Fitting an antibody Fv to the YjbR protein

This site on YjbR, a protein from the Bacteroidota/Chlorobiota group, posed a mixed chemical problem. Aromatic and aliphatic side chains lay among lysines and carboxylates, so a binder had to cover nonpolar surface while accommodating charges that are costly to remove from water.

Target sequence: MITIEAFRTLALALPEATEEPHFEKISFRIKKKIFATIDEKKNLGVFKFNEIDQSVFCASSELIFYPIPNKWGKQGWTFVDLARVPTEMFEDALSISYNTVAPKKR

Starting Fv: VH: QVQLVQSGAEVKKPGASVKVSCKASGYDIAEALVHWVRQAPGQGLEWMGYIDLAEGEAKYNEKFRGKATMTSDTSASTAYMELSSLRSDDTAVYYCARDLQFDGYFDYWGQGTTVTVSS VL: DIVMTQSPSTLSASVGDRVTITCKASQDIRLFLAWYQQKPGKAPKLLISDAKSLQSGVPSRFSGSGSGTEFTLTISSLQPDDFATYFCQQDLYLPFTFGQGTKLEIK

Computed backbone of the complex, before any changes:
């Protein structure tokens, strides 16, 4: 289980991370690119994974992690159930999403 | 302000085709999808598919694959849907509607385009 | 495909009545449920997203409840403007699917 405040604290601790609204959701960004969002109405987070990481996270959970159903899911955007996700798994997923989105050094 | 403005009503004969347009304005088209939903007279709503106006990629409900072709003109912020080989049971109102990034519900709808297929 | 089943198909009611419309999903759709109102000749209007989140500008007499497979739209005190057809929609799985509609008529 991850609270909204814990999510915010962990996301903003990442290098150069900022918080901005994204429509009616909270977004966390690196160089203006979203690496995570919070949907308070559904108690869901959204992370971006590459194809391999998405498959791994989604295969190991009973709808704790699952792809968004449209083109966003095919691009790696993945729901995370904030009520059910173990804290350690959440922290790993957040870090992976940040690294997926962040500009790569050469 | 978000707007979806559709082309006007069409009357066609069986076997013809029709192309409906939906012009989007008032938002960043890269952060949303345009969906097509049909409603036959006195009937419910059926989801037909979506198109990404920014990239031109479409996803179809398999029920309408081969009947509908969805395309876009990114520079004009306009979605198109062409219905081919029209039959009388293609008579319906066709709506375009927007979902926002990471959502699947439709917060804004076009006014609808009535397509009537009659002999 | 997820089948969305609404009940009743038609509902007759009077101004001031409390009205309840039910939507059932053939599979667990969690909170991925929206409600729309449609008046004759008009596009549907989003009332409720995420099963129970009231959209801006929608009167507070409308409310949504439920999760999983059973959902309810309630109008606490029916007004003349509320006579319309109501649709539920699931947005968890493609293809997105709608209930068959509930026509709310004046008694």
């Amino acid at each position: 289980m991850i609270t909204i405040e814990a999510f915010r604290t962990l996301a903003l601790a990442l290098p150069e991370a900022t918080e901005e609204p994204h429509f009616e959701k909270i977004s966390f960004r690196i160089k203006k690119k979203i690496f995570a969002t919070i949907d308070e109405k559904k108690n869901l987070g959204v992370f971006k994974f590459n194809e391999i990481d998405q498959s791994v996270f989604c295969a190991s959970s009973e709808l704790i992690f699952y792809p968004i159903p449209n083109k966003w899911g095919k691009q790696g955007w993945t729901f995370v159930d904030l009520a059910r996700v173990p804290t350690e798994m959440f922290e790993d997923a957040l870090s992976i999403s940040y690294n997926t989105v962040a500009p790569k050094k050469r | 302000q978000v707007q979806l403005v559709q082309s006007g009503a069409e009357v066609k004969k069986p076997g013809a085709s029709v192309k409906v347009s939906c012009k989007a304005s008032g938002y960043d088209i890269a952060e949303a999808l345009v969906h097509w939903v049909r409603q036959a007279p006195g009937q419910g709503l059926e989801w037909m598919g979506y198109i990404d106006l920014a990239e031109g990629e479409a996803k179809y409900n398999e029920k309408f694959r081969g009947k509908a072709t969805m395309t876009s003109d990114t520079s004009a912020s306009t979605a198109y849907m062409e219905l081919s080989s029209l039959r009388s049971d293609d008579t319906a109102v066709y709506y375009c509607a927007r979902d926002l990034q990471f959502d699947g519900y439709f917060d804004y709808w076009g006014q609808g385009t009535t397509v009537t297929v009659s002999s | 495909d997820i089948v969305m089943t609404q009940s009743p198909s038609t509902l007759s009611a009077s101004v001031g009545d409390r009205v309840t419309i039910t939507c059932k999903a053939s599979q667990d759709i969690r909170l991925f449920l929206a409600w729309y109102q449609q008046k004759p000749g008009k596009a549907p209007k989003l009332l409720i997203s995420d099963a129970k989140s009231l959209q801006s500008g929608v009167p507070s007499r409308f409310s949504g409840s439920g999760s999983g497979t059973e959902f309810t739209l309630t109008i606490s005190s029916l007004q003349p403007d509320d006579f319309a057809t109501y649709f539920c929609q699931q947005d968890l799985y493609l293809p997105f699917t709608f209930g068959q509609g509930t026509k709310l008529e004046i008694k």

All structures and binding effects described here were computed rather than measured. Binder residues are marked HC (heavy chain) or LC (light chain), and unmarked residues belong to YjbR. Numbering runs sequentially along each chain rather than by an antibody scheme. Each mutant was made from the best design so far, called the parent sequence.

Benchmarked against the starting Fv, HC Ala32→Trp/LC Phe32→Arg ranked far lower for predicted binding. No reliable complex was obtained. LC Phe32 had rested against Lys42, Leu44, Tyr66 and Phe79, a patch probably unsuited to arginine's charge, although the bulky tryptophan near Trp72 could also have been responsible.

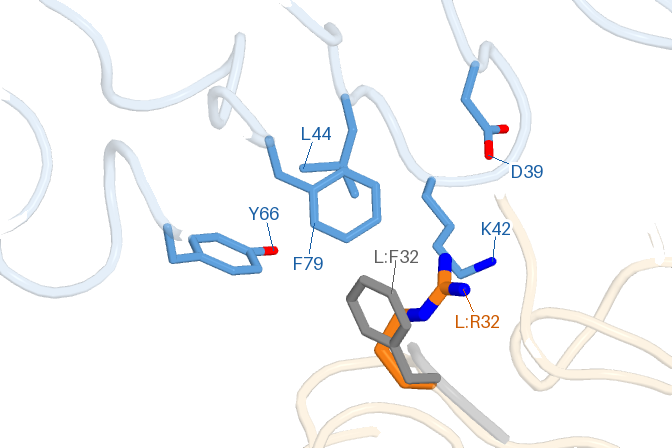
LC Phe32→Arg overlaid on the parent's pose near Lys42, Leu44, Tyr66 and Phe79, with the old side chain gray, the new one orange and target residues blue. In every panel, a dashed line is a polar contact in that particular model; the description keeps to bonds found in a majority of the models.

HC Tyr105→Asp merited a look because it was predicted to impair binding severely. The tyrosine had only grazed Lys42, which hardly explained why the mutant lacked a dependable binding mode. The ring may have supported its own loop, CDR-H3.

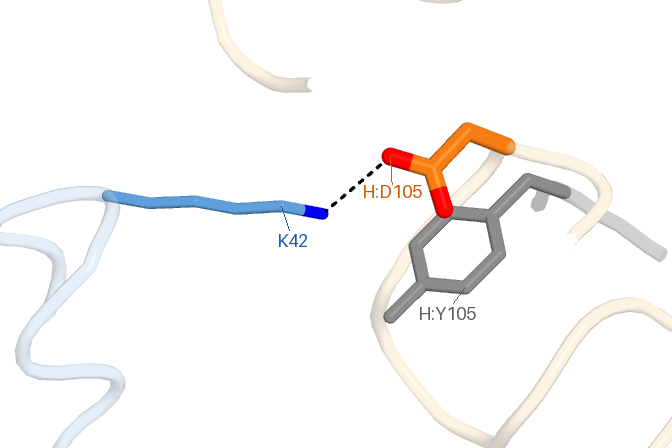
HC Tyr105→Asp beside Lys42.

For LC Ser53→Thr/LC Gln55→Ala/LC Asp91→Glu, the computed binding outlook was strongly negative. The serine had lain against Lys41, the glutamine had made no lasting contact, and the aspartate had brushed Pro69. The mutant could not be placed with confidence, and these modest contacts identified no cause.

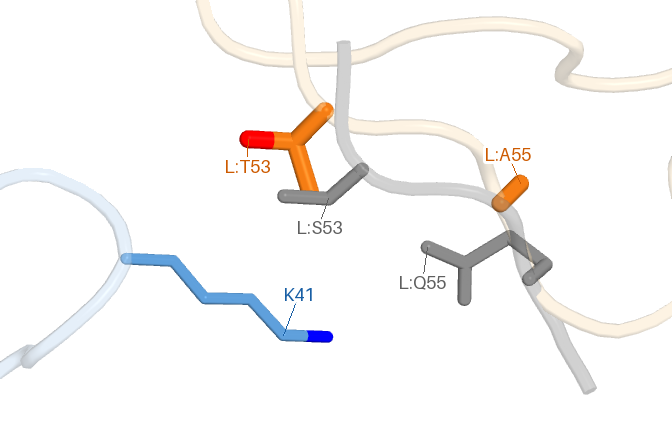
LC Ser53→Thr/LC Gln55→Ala, shown with Lys41.

Compared with the parent sequence, HC Ala32→Ser/LC Ser53→Thr ranked higher for predicted binding and was carried forward. Both positions kept their contacts, marginal with Trp72 and closer with Lys41, respectively. Elsewhere, HC Glu31 and HC Gln101 settled against His22, and HC Glu55 formed a salt bridge with Lys71. The benefit seemed indirect and could not be assigned to either replacement.

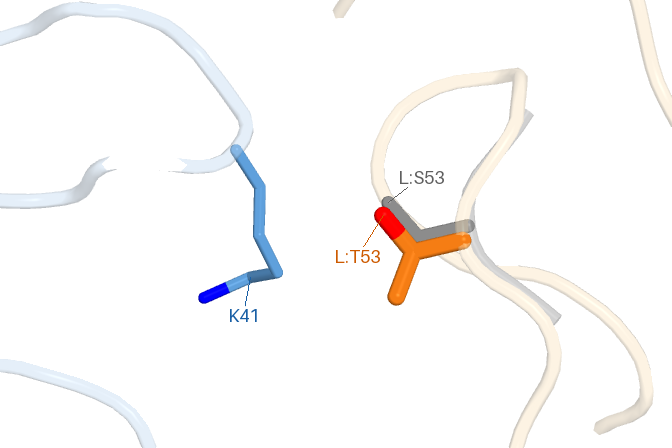
LC Ser53→Thr beside Lys41.

HC Tyr50→Leu/LC Phe32→Tyr/LC Gln55→Asn was of interest because it sharply weakened modelled binding. No trustworthy structure emerged. HC Tyr50 had covered Asn70 and Lys71 and made a hydrogen bond to the Lys71 backbone, which a leucine side chain cannot do. The added hydroxyl near Leu44 and Phe79 might also have been costly, whereas LC Gln55 had scarcely reached Glu24.

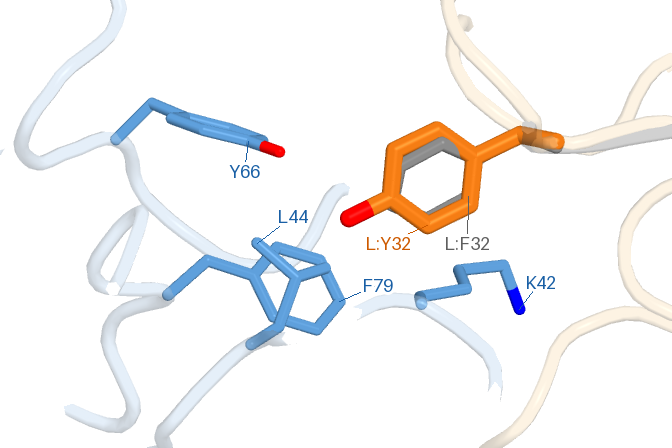
LC Phe32→Tyr overlaid on the parent's pose among Lys42, Leu44, Tyr66 and Phe79.

The predicted binding outlook for HC Gly104→Leu was positive, and this mutant became the parent sequence. Glycine had made no stable contact, whereas leucine reached Pro69 and Phe79. Covering these nonpolar rings apparently outweighed losses elsewhere, including a salt bridge between HC Asp103 and Lys42.

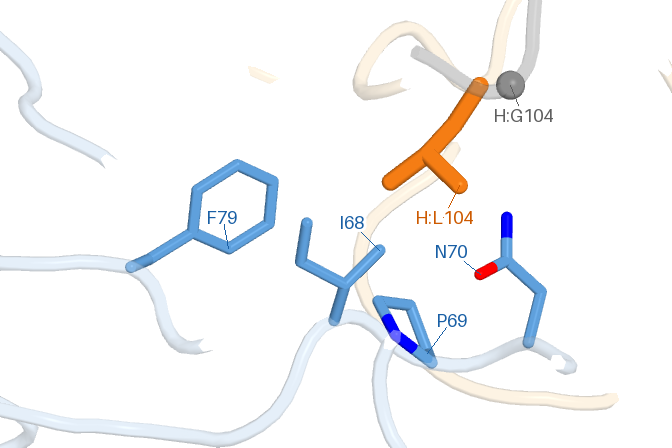
HC Gly104→Leu with Ile68, Pro69, Asn70 and Phe79.

Set against that parent, HC Glu31→Lys/HC Glu57→Asp/HC Asp99→Glu ranked higher for computed binding, and all three replacements were kept. HC Lys31 touched His22 as well as Phe23. HC Asp57 traded a glancing contact with Lys74 for a salt bridge to Lys71, and the longer HC Glu99 turned a faint contact with Asn70 into a hydrogen bond. Any of these could have contributed.

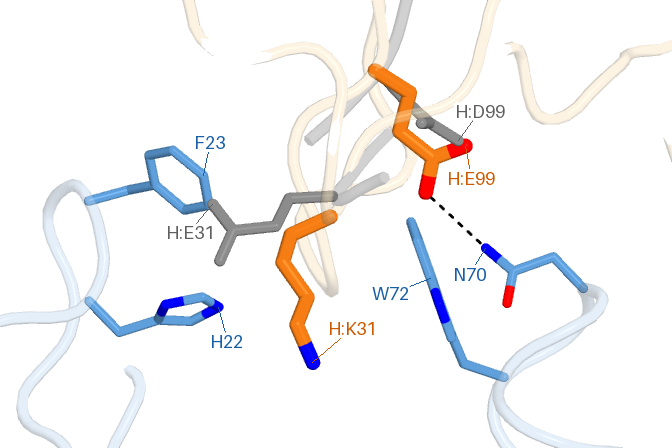
HC Glu31→Lys/HC Asp99→Glu with His22, Phe23, Asn70 and Trp72.

HC Asp52→Ala/HC Asp57→Gln/HC Gln101→Ser deserved attention because it greatly reduced predicted binding. Both aspartate salt bridges to Lys71 disappeared, a plausible cause. However, the short serine, while still hydrogen-bonded to His22, also gave up packing against Trp72 and a backbone hydrogen bond with Lys25.

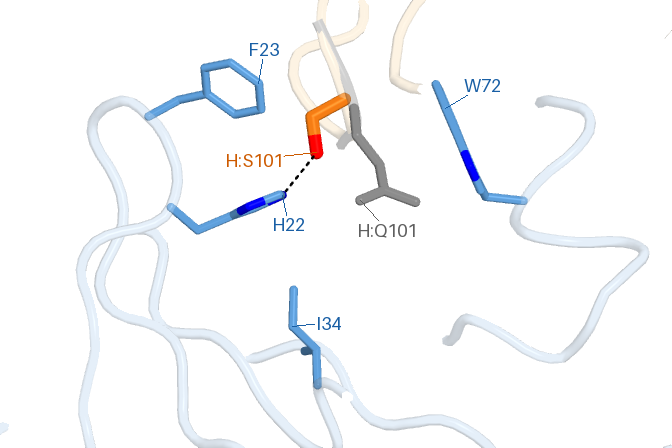
HC Gln101→Ser with His22, Phe23, Ile34 and Trp72.

For HC Leu33→Thr/HC Tyr50→Asn/HC Asp103→Glu, the expected effect on binding was strongly negative. The complex was too uncertain to interpret. Smaller polar residues probably removed packing around Asn70, Lys71 and Trp72, while the longer acid may have altered the balance between attraction to Lys25 and repulsion from Asp39.

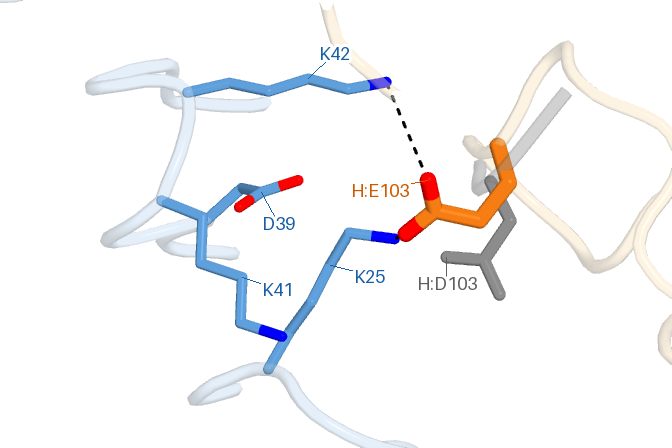
HC Asp103→Glu with Lys25, Asp39, Lys41 and Lys42.

Relative to the parent sequence, HC Lys31→Ile/HC Tyr50→Arg/LC Leu94→Gln ranked far lower for predicted binding. Isoleucine retained Phe23 but lost His22, and glutamine hardly met Pro69, which leucine had covered. Arginine forfeited the tyrosine's packing and hydrogen bond, and its charge was presumably unwelcome near Lys71.

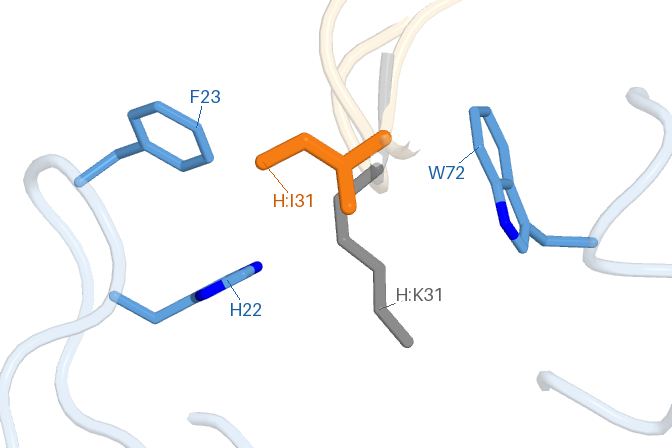
HC Lys31→Ile with His22, Phe23 and Trp72.

HC Ser32→Asp/HC Asp103→Asn/LC Gln55→Ala was notable because it badly impaired computed binding. Asparagine relieved the repulsion from Asp39, but reduced the Lys25 salt bridge to a hydrogen bond and lost the backbone bond with Lys42. Contacts at the other two positions were unchanged, though HC Glu55 lost its pairing with Lys71, so the cause remained uncertain.

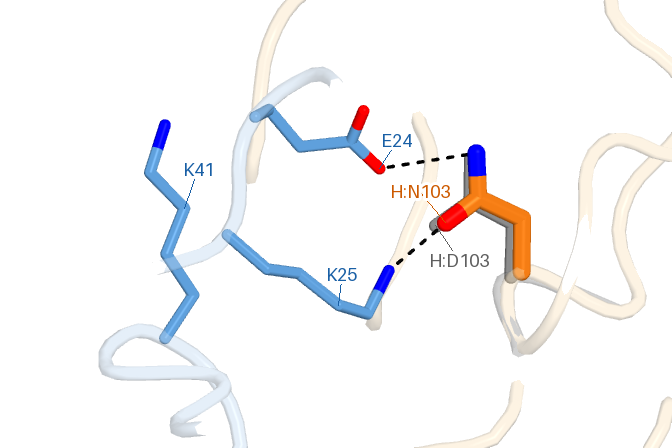
HC Asp103→Asn with Glu24, Lys25 and Lys41.

The modelled binding outlook for HC Phe102→Thr/HC Leu104→Ile was very poor. No convincing arrangement was found. HC Phe102 had occupied a pocket formed by His22, Lys25, Thr37, Val46, Ile68, Trp72 and Trp77, which threonine was probably too small to fill. Isoleucine's different branching may also have disturbed the fit against Pro69 and Phe79.

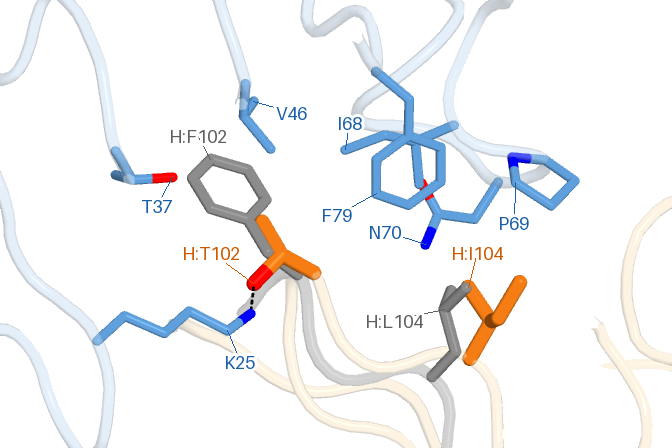
HC Phe102→Thr/HC Leu104→Ile with Thr37, Val46, Ile68, Pro69 and Phe79.

Benchmarked against the parent sequence, HC Phe102→Trp/LC Asp50→Pro ranked far lower for predicted binding. Tryptophan kept the pocket contacts and added Ile34. Proline stayed against Lys41 and Lys42 but lost the salt bridge to the latter. That loss, backbone strain or crowding by the larger ring could each have mattered.

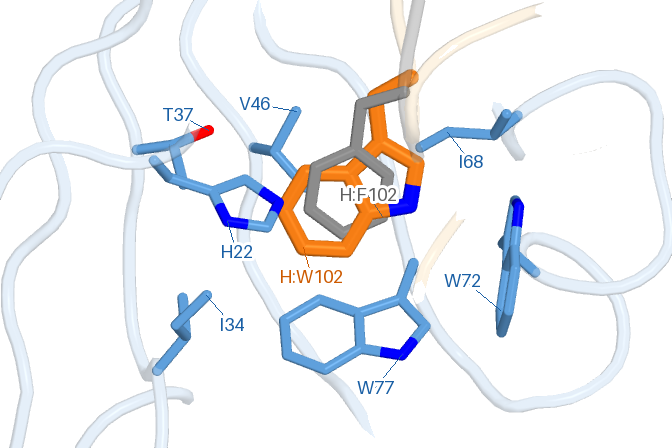
HC Phe102→Trp with Ile34, Thr37, Val46, Ile68, Trp72 and Trp77.

HC Leu104→Gly was worth examining because it was predicted to weaken binding greatly. This reversion removed the leucine's contacts with Pro69 and Phe79, and HC Gln101 and HC Asp103 lost backbone hydrogen bonds to Lys25 and Lys42, respectively. Leucine therefore seemed both to cover nonpolar surface and to steady the loop.

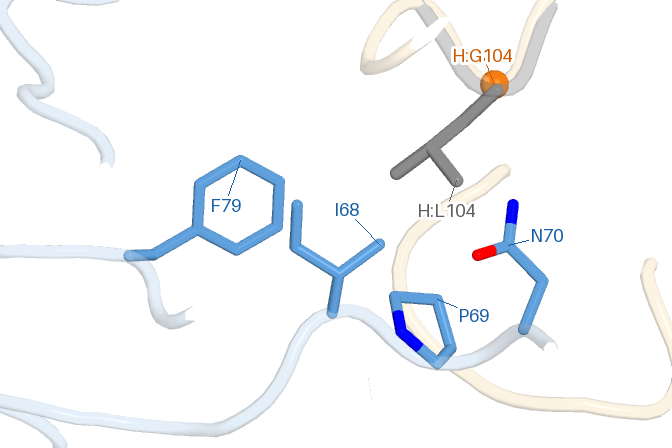
HC Leu104→Gly with Ile68, Pro69, Asn70 and Phe79.

For HC Lys31→Glu/HC Asp57→Tyr/HC Asp103→Gln, the computed binding outlook was about neutral, and the parent sequence was retained. Glutamate lost His22, while tyrosine stayed against Lys71 and exchanged the salt bridge for a hydrogen bond to Lys74. Glutamine gave up bonds to Lys25 and Lys42 but escaped repulsion from Asp39. Gains and losses may have cancelled.

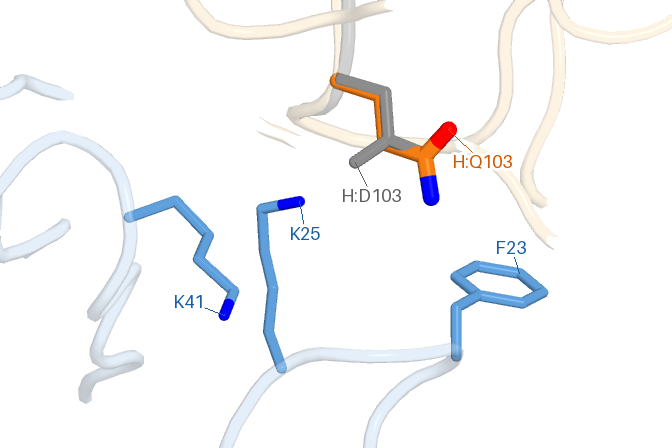
HC Asp103→Gln with Phe23, Lys25 and Lys41.

Compared with the parent sequence, HC Leu33→Met/HC Tyr50→Met/HC Glu99→Tyr ranked far lower for modelled binding. Its placement was unreliable. All three original residues had engaged Asn70, and flexible methionines with a bulky tyrosine probably could not reproduce their packing and hydrogen bonds.

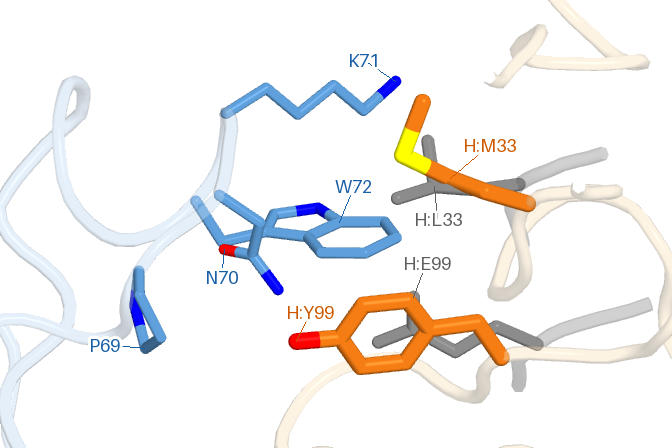
HC Leu33→Met/HC Glu99→Tyr with Pro69, Asn70, Lys71 and Trp72.

HC Leu100→Trp/HC Leu104→Val was instructive because it sharply lowered predicted binding. Tryptophan still met Phe23, and valine still met Pro69 and Phe79, so local contacts did not explain the result. The loss of Lys71 salt bridges from HC Glu55 and HC Asp57 suggested a wider shift.

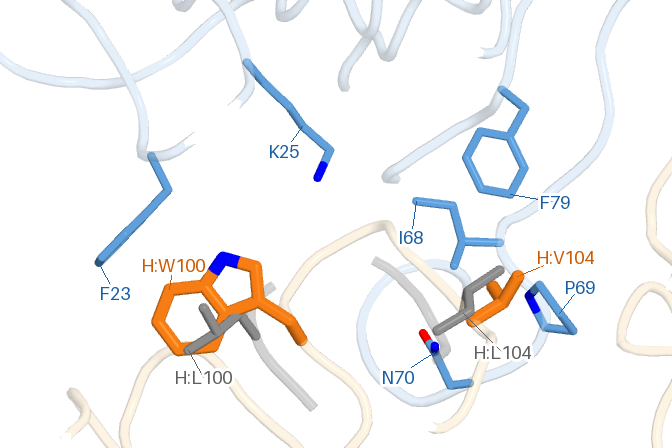
HC Leu100→Trp/HC Leu104→Val with Phe23, Lys25, Pro69 and Phe79.

The best design carried HC Glu31→Lys/HC Ala32→Ser/HC Glu57→Asp/HC Asp99→Glu/HC Gly104→Leu/LC Ser53→Thr. It ranked far above the starting Fv for predicted binding, and its interface was modelled with confidence.

Final Fv: VH: QVQLVQSGAEVKKPGASVKVSCKASGYDIAKSLVHWVRQAPGQGLEWMGYIDLAEGDAKYNEKFRGKATMTSDTSASTAYMELSSLRSDDTAVYYCARELQFDLYFDYWGQGTTVTVSS VL: DIVMTQSPSTLSASVGDRVTITCKASQDIRLFLAWYQQKPGKAPKLLISDAKTLQSGVPSRFSGSGSGTEFTLTISSLQPDDFATYFCQQDLYLPFTFGQGTKLEIK

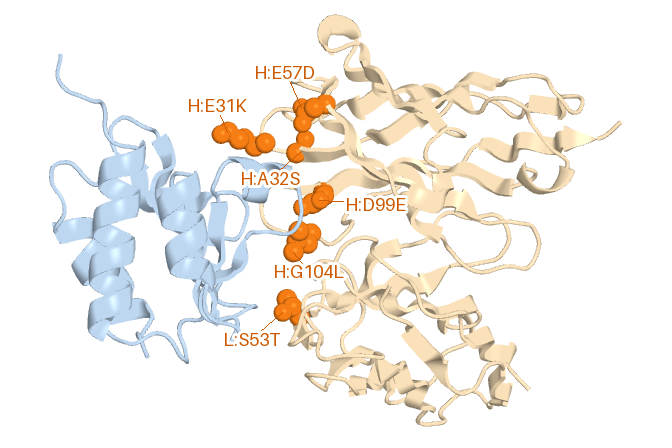
The final complex, with YjbR pale blue, the Fv pale orange and side chains that differ from the start as orange spheres.

The predictions favored a nonpolar center, with HC Phe102 in the pocket and HC Leu104 over Pro69 and Phe79. That leucine was the only gain traced to a single replacement. Around Asn70 and Lys71, they favored aliphatic packing from HC Leu33, a hydrogen-bonding ring at HC Tyr50, an acceptor at HC Glu99, and acids at HC positions 52, 55 and 57. LC Phe32 supplied further aromatic packing, LC Asp50 paired with Lys42, and tyrosine was much preferred to aspartate at HC position 105.

HC positions 31, 57 and 103 tolerated one joint change, so their particular charges did not appear essential. The predictions disfavored shrinking the central nonpolar residues, putting charges in place of interface aromatics, and removing several partners of Lys71 at once, although most of that evidence came from combined replacements.